# Mutational analysis of a minibinder against a thioesterase

The target is a thioesterase from Alphaproteobacteria.

Target sequence: MSENPDIADYPFQVSENVRFSETDQMGHVNNTVFGVYFEIGRSTYLSENGFYGQDQVGFVIVKTEITFRGMILWPGRVTIGTRVGRVGTSSFDMEQLLMQDDRIVGSAMSTMVVIDLETNSATPIPDAIRAVLNA

Starting binder sequence: GKYRLTATLRPKLPGLDEYLYTTISIEEVDESELEYYKNQAKETALAEFKRSSAYDFYIRSNDDSDDDDFDFEIELEPIDEDEEKQ

Here is the predicted structure of the unmutated complex.
């Protein structure tokens, strides 16, 4: 594991404005909002790379780990970096870093399983998707 | 001192219970803030589950009842000062 992860190692990046309504009583962005930012990063990656266009398959998160490393302040922007980790037969990992300015404020790891929508069972990653994950 | 607080949610879903869990870790929680961050971690873990595609499956499978007991596993780990990050 990198001692100091760098957003440059996460080639797919999305930026979002922090909303005032997202702050809590501590004067910081509510921790549940970190998950929303990470979800935006994952969903944008899947959408822009054609994953949702694959017939007969769906994607289910079977494990998600979110680590809060620092506070997000309003006003400001965050950057969500996303990269592919392990790629298995029916599953793959998505690793994410969340930045505000030059500070790492969070990280996440999610394991996705490809399912056959007719059987609701795990199914091998389609070739078109596998090619993108391995690029 | 400071703690790493971890909350793990494993919702019980028919046929998928072995695949689904959410873990939330919060670094550097002061002892005086432990109760606040325990609640925040639980709330976050539940929010993650409710936004997941697995939750859509769970809702469709349980038309009869909205009685959801979720198991939360809370872990507190003291942090050494030498392991702190900026």
């Amino acid at each position: 594991m990198s001692e100091n992860p760098d957003i440059a190692d996460y080639p797919f990046q999305v930026s979002e404005n922090v909303r005032f309504s997202e702050t809590d009583q501590m004067g910081h962005v509510n921790n549940t909002v970190f998950g929303v930012y990470f979800e935006i990063g994952r969903s944008t990656y899947l959408s822009e790379n054609g994953f949702y266009g694959q017939d007969q398959v769906g994607f289910v998160i079977v494990k998600t780990e979110i680590t809060f490393r620092g506070m997000i302040l309003w006003p400001g922007r965050v950057t969500i970096g996303t990269r592919v980790g392990r790629v298995g037969t029916s599953s793959f990992d998505m690793e994410q870093l969340l930045m505000q300015d030059d500070r790492i404020v969070g990280s996440a790891m999610s394991t996705m399983v490809v399912i056959d929508l007719e059987t609701n069972s795990a199914t091998p990653i389609p070739d078109a998707i596998r090619a993108v994950l391995n690029a | 001192g400071k703690y790493r607080l971890t909350a793990t949610l494993r919702p019980k879903l028919p046929g998928l219970d072995e695949y689904l869990y959410t873990t939330i870790s919060i670094e550097e929680v002061d002892e005086s803030e432990l109760e606040y961050y325990k609640n925040q971690a639980k709330e976050t873990a539940l929010a993650e589950f409710k936004r997941s595609s697995a939750y859509d499956f769970y809702i469709r499978s349980n038309d009869d009842s909205d009685d959801d007991d979720f198991d939360f596993e809370i872990e507190l780990e003291p942090i050494d000062e030498d392991e702190e990050k900026q």

All structures and binding outcomes described here are computed predictions, not measurements.

## Trial 1: Q40E

Q40E, in the binder's first helix, leaves predicted binding unchanged. The glutamine only grazes target N30 and N31, whereas glutamate rests against N31. Binder E43 and T44 each lose an interaction with target T32, perhaps offsetting this. The starting sequence remains the template, the best design so far.

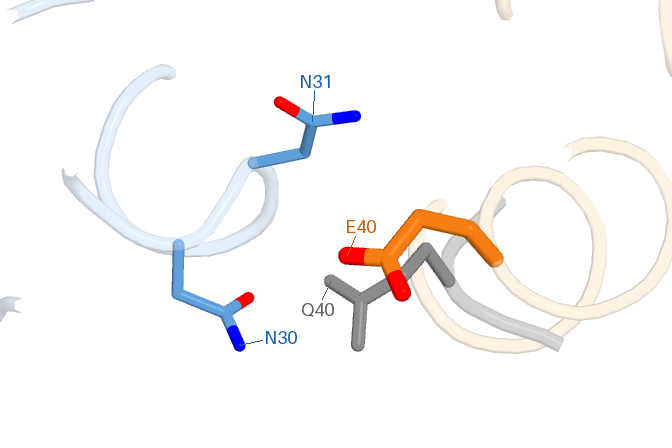
Q40E beside target N30 and N31, with the old side chain gray, the new one orange and target residues blue. Throughout, dashed lines are the polar contacts of just the one model drawn; a bond that most other predictions lack is treated as absent in the text.

## Trial 2: E43R

E43R, also in the first helix, is expected neither to help nor to hurt, and is set aside. Glutamate lies against target T32, which arginine scarcely reaches. Hydrogen bonds to the target backbone also shift: binder T44 releases T32, while binder S53 engages I61.

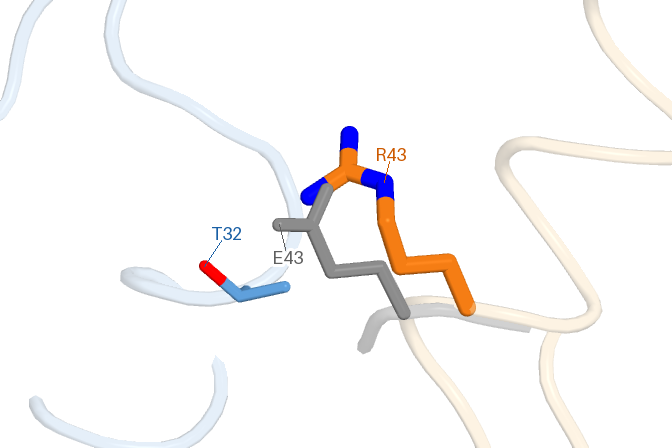
E43R next to target T32.

## Trial 3: T22V

With T22V, in the second strand, the design is predicted to bind more tightly and becomes the template. Both residues contact target T64, and binder L20 now meets target I61. Valine keeps threonine's strand-favoring branched shape but replaces its hydroxyl with a methyl, which may be easier to bury.

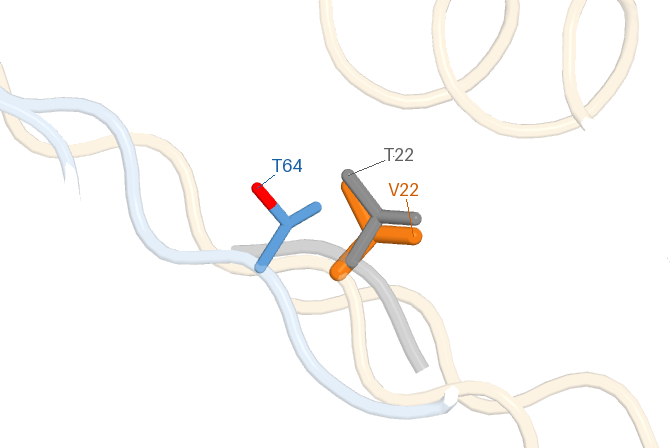
T22V alongside target T64.

## Trial 4: A54M

A54M, in the second helix, makes little difference to predicted binding and is not kept. Alanine skims target V60 and I61, while methionine reaches I61 and V62. Losses may cancel the benefit: binder L20 leaves target I61, and binder R51 loses its salt bridge to target E39.

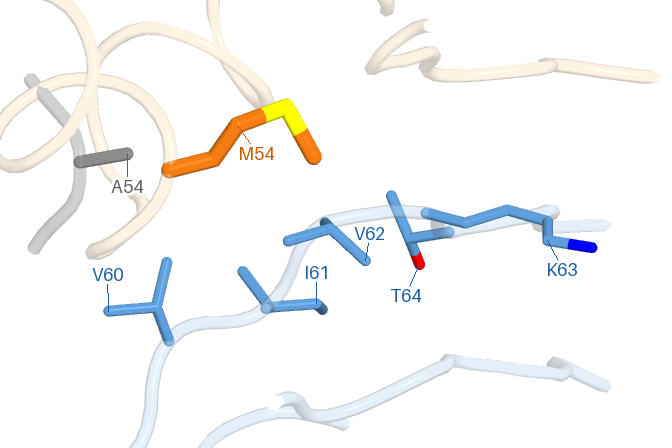
A54M with target residues V60 through T64.

## Trial 5: E48K

E48K, in the first helix, is expected to hurt and is discarded. Glutamate sits against target G35 and I66, but the lysine variant cannot be placed reliably, so its contacts are unknown. Repulsion from nearby target R42 is one possible cause.

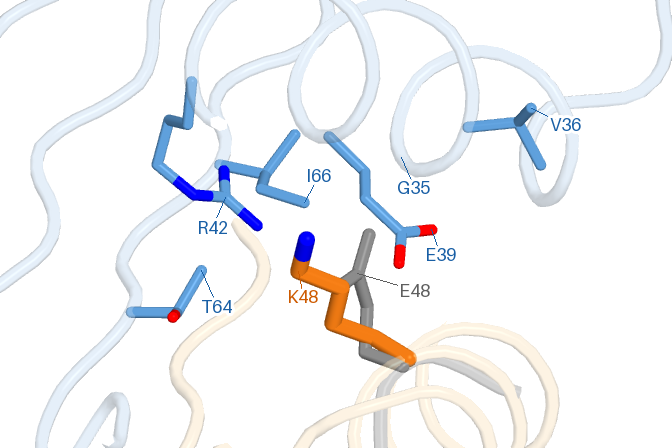
E48K among target G35, E39, R42 and I66.

## Trial 6: I26T

After I26T, at the end of the second strand, predicted binding is much the same, and the template stands. Isoleucine leans on target F68, which the smaller threonine only brushes. This suggests that the isoleucine contact contributes little.

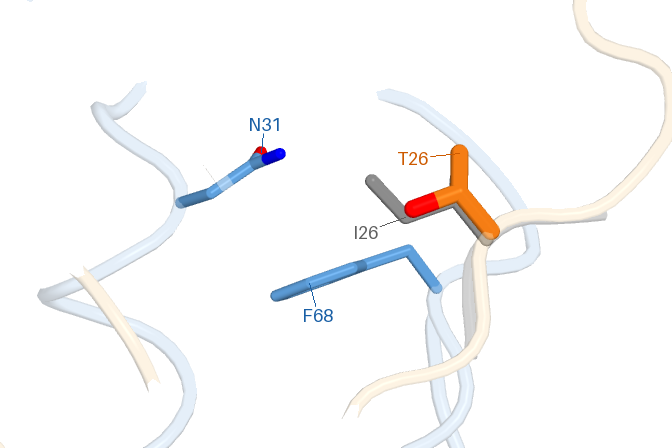
I26T near target N31 and F68.

## Trial 7: E43Q

E43Q is predicted to be neutral and is not adopted. In this template the glutamate is only marginally in contact with target T32, and glutamine finds no lasting partner. With negative, positive and uncharged residues faring alike, charge at binder position 43 appears unimportant.

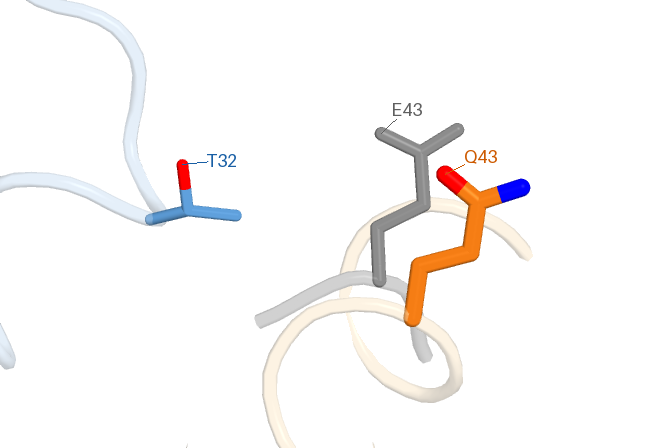
E43Q beside target T32.

## Trial 8: E48L

The E48L variant is expected to bind about as well as the template, which is retained. Leucine preserves the contacts with target G35 and I66, although binder R51 slips off target E39. The negative charge at binder position 48 therefore seems dispensable.

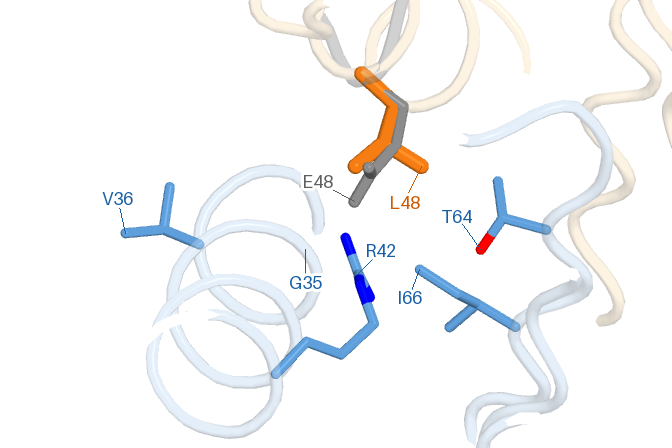
E48L with target G35, V36, R42 and I66.

## Trial 9: L20M

L20M, in the loop before the second strand, is expected to give a stronger binder and is carried forward. Like leucine, methionine lies against target I61 and V62. Binder S53 gains a hydrogen bond to the target I61 backbone and binder F57 meets target I115, though binder I26 loosens from target F68. The flexible, unbranched side chain may let the second helix settle closer.

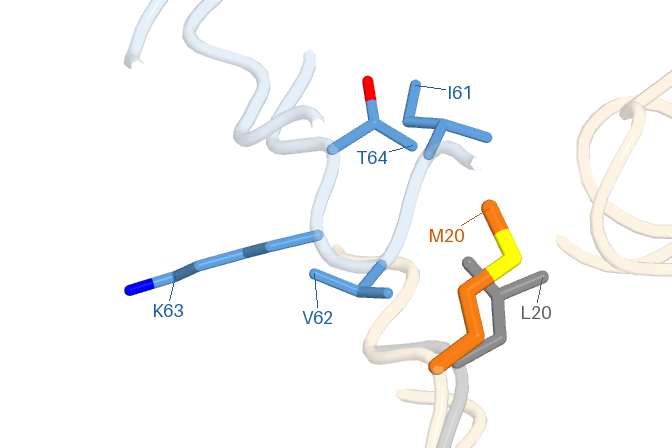
L20M beside target I61, V62, K63 and T64.

## Trial 10: E27K

Predicted binding holds steady with E27K, just beyond the second strand, so the template is unchanged. Glutamate contacts target T67; lysine instead forms a backbone hydrogen bond with target F68 and brings its positive charge near target R69. The bond and the repulsion may roughly cancel.

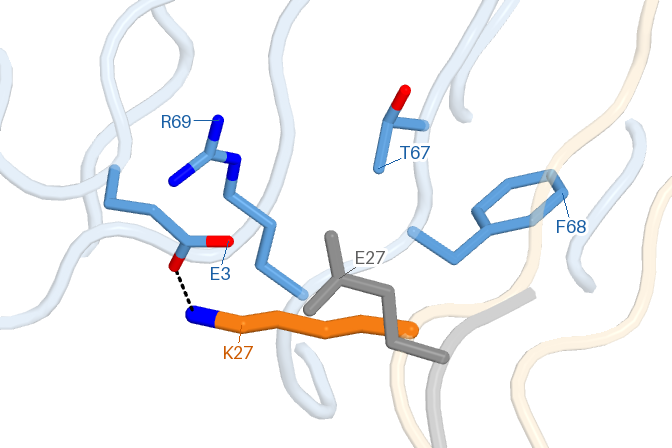
E27K near target T67, F68 and R69.

## Trial 11: T23I

With T23I, in the middle of the second strand, the design is predicted to bind more weakly and is dropped. Either residue pairs through its backbone with target T64 and I66 and touches E65. The cost may arise further away, where binder L16 loses target V60 and I115, and binder M20 loses target I61.

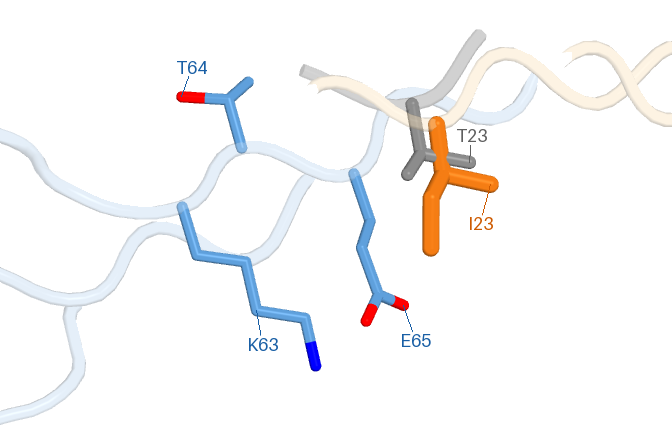
T23I alongside target K63, T64 and E65.

## Trial 12: Y21T and S25T

Together, Y21T and S25T are expected to help, and both enter the template. Binder position 21 gives up tyrosine's contact with target K63 but keeps its backbone bonds to V62 and T64. Binder position 25 still pairs with target I66 and F68 and touches T67. No new contact explains the gain. Threonine's preference for strands may stabilize the pairing, but neither mutation can be credited alone.

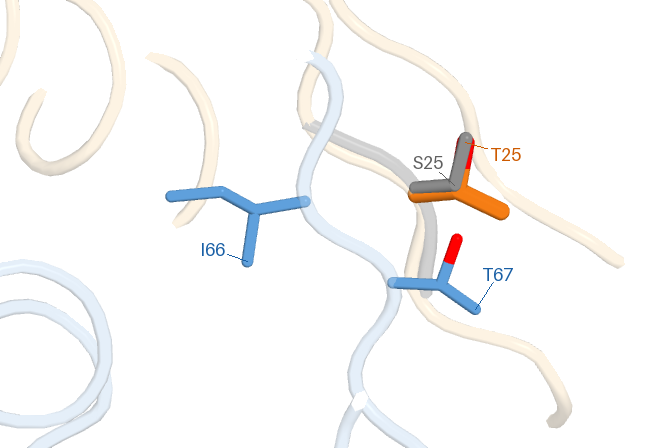
S25T next to target I66 and T67.

## Trial 13: F57S

F57S, in the second helix, is expected to yield a weaker binder and is not retained. Phenylalanine rests on target N120, whereas serine makes no stable contact. Binder S53 also loses its hydrogen bonds to the backbone of target F59 and I61, suggesting that the ring helps position this helix.

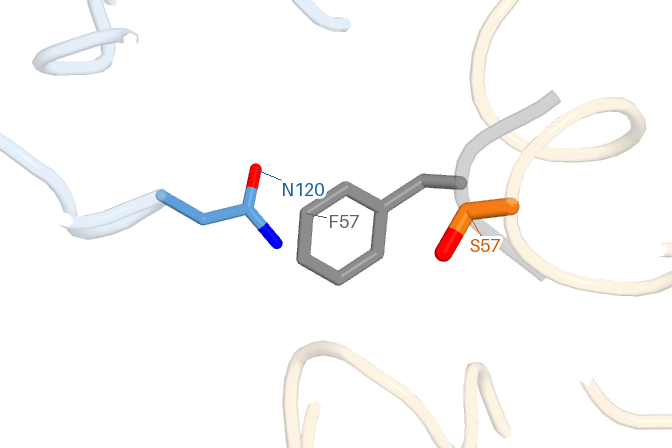
F57S near target N120.

## Trial 14: E27Q and S52V

The loop mutations E27Q and S52V are jointly expected to hurt, and neither is kept. Glutamine adds target R69 to the existing T67 and F68 contacts, and valine meets target I61 more fully than serine. However, binder S53 loses its bonds to target F59 and I61, and binder E48 leaves target G35. Valine may distort the turn into the second helix, though its effect is not isolated.

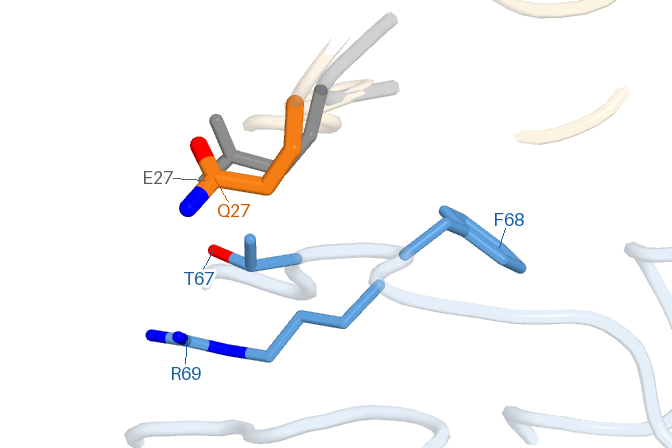
E27Q with target T67, F68 and R69.

## Trial 15: L13W

L13W, in a binder loop, weakens predicted binding, and the template stays. Leucine lightly touches target V60 and V62, while tryptophan holds no consistent contact. Binder S53 again loses its hydrogen bonds, and binder R51 leaves target V36, so the bulky ring may shift how the binder sits.

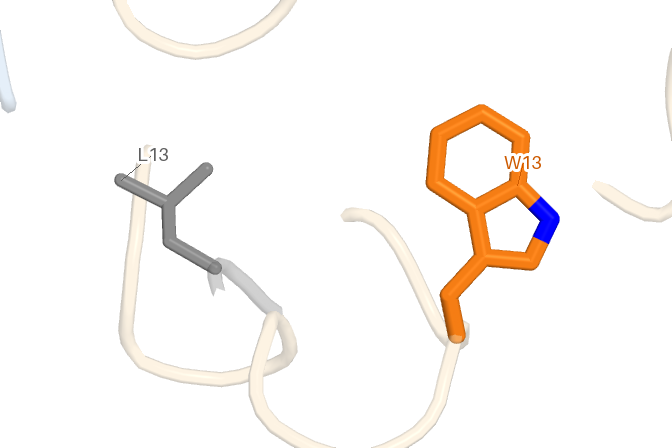
L13W, with the old binder overlaid on the new pose and no target residue close enough to draw.

## Trial 16: V22E and E48R

Carrying V22E and E48R, the design is predicted to bind far more weakly and is discarded. Binder E22 adds a hydrogen bond to target T64, and binder R48 bonds to the target G35 backbone but approaches the like-charged R42. Binder T44 loses target F68, and binder R51 loses target V36 and E39. Repulsion would fit the E48K result, but partly burying a charge at position 22 could also contribute.

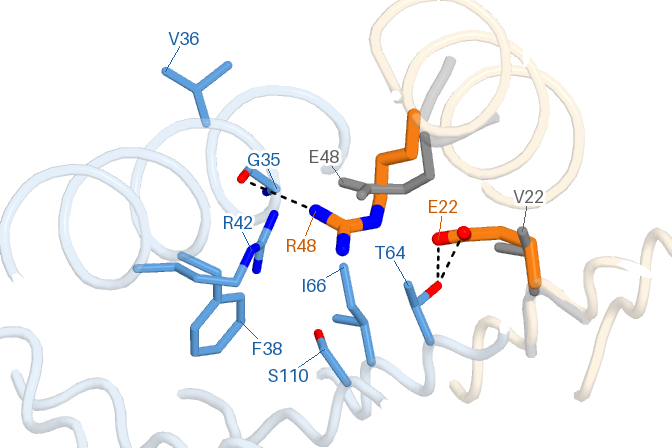
V22E and E48R among target G35, R42, T64 and I66.

## Trial 17: T23I

Repeated on the template containing T21 and T25, T23I has no appreciable predicted effect and is left out. Its contacts with target T64, E65 and I66 persist, and this time binder L16 and M20 lose nothing. The earlier penalty may have depended on the neighboring strand residues.

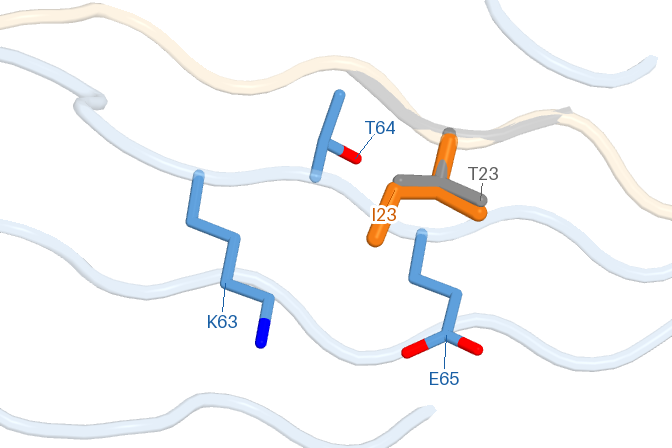
T23I beside target K63, T64 and E65.

## Trial 18: E48L

E48L on the current template again leaves predicted affinity about level and is not adopted. Leucine covers target G35 and I66 as glutamate does. Binder R51 loses target E39 while binder F57 gains target V60, apparently an even exchange.

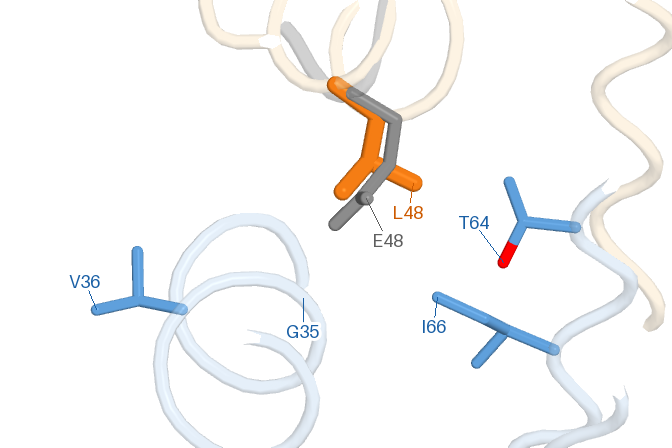
E48L near target G35, V36, T64 and I66.

## Trial 19: I26F

I26F is expected to help and joins the template. Isoleucine here barely reaches target N31 and F68, whereas phenylalanine sits against both, plausibly because its larger ring spans the gap. Binder L16 and F57 gain contact with target V60, and F57 with target I115, although binder E27 loses its backbone bond to target F68.

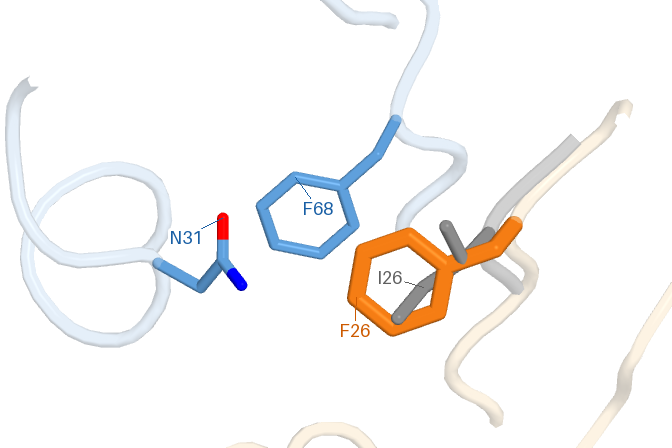
I26F with target N31 and F68.

## The final design and what the predictions favor

The best design combines L20M, Y21T, T22V, S25T and I26F. It is predicted to bind far more tightly than the starting sequence, with a confidently modelled interface.

Final binder sequence: GKYRLTATLRPKLPGLDEYMTVTITFEEVDESELEYYKNQAKETALAEFKRSSAYDFYIRSNDDSDDDDFDFEIELEPIDEDEEKQ

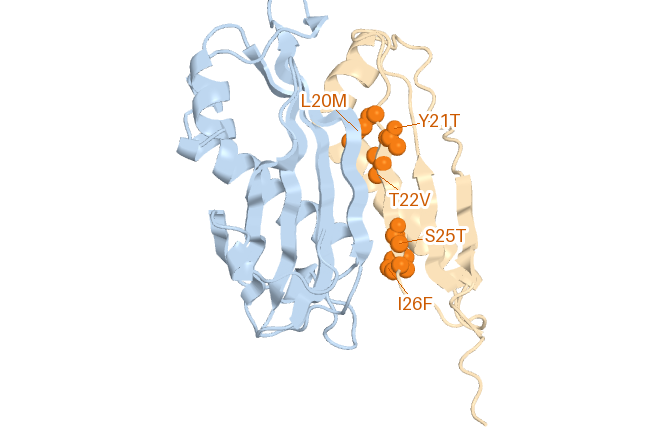
The final complex, with the target pale blue, the binder pale orange and side chains that differ from the start as orange spheres.

The predictions favor a binder strand, positions 21 to 25, whose backbone pairs with target V62, T64, I66 and F68. Branched, strand-forming residues suit it: valine at 22, and threonines at 21 and 25, tested only together. Large nonpolar side chains flank it, with methionine at 20 against target I61 and V62, and phenylalanine at 26 against target N31 and F68.

In the helices, the favored binder keeps S53 hydrogen-bonded to the backbone of target F59 and I61, and F57 against target V60, I115 and N120. Binder position 48 accepts glutamate or leucine against target I66, while position 43 tolerates either charge. The predictions disfavor positive charge at 48, serine at 57 and tryptophan at 13, with glutamate at 22 and valine at 52 suspect only from paired mutations. An added contact is not expected to help reliably when existing ones are lost elsewhere.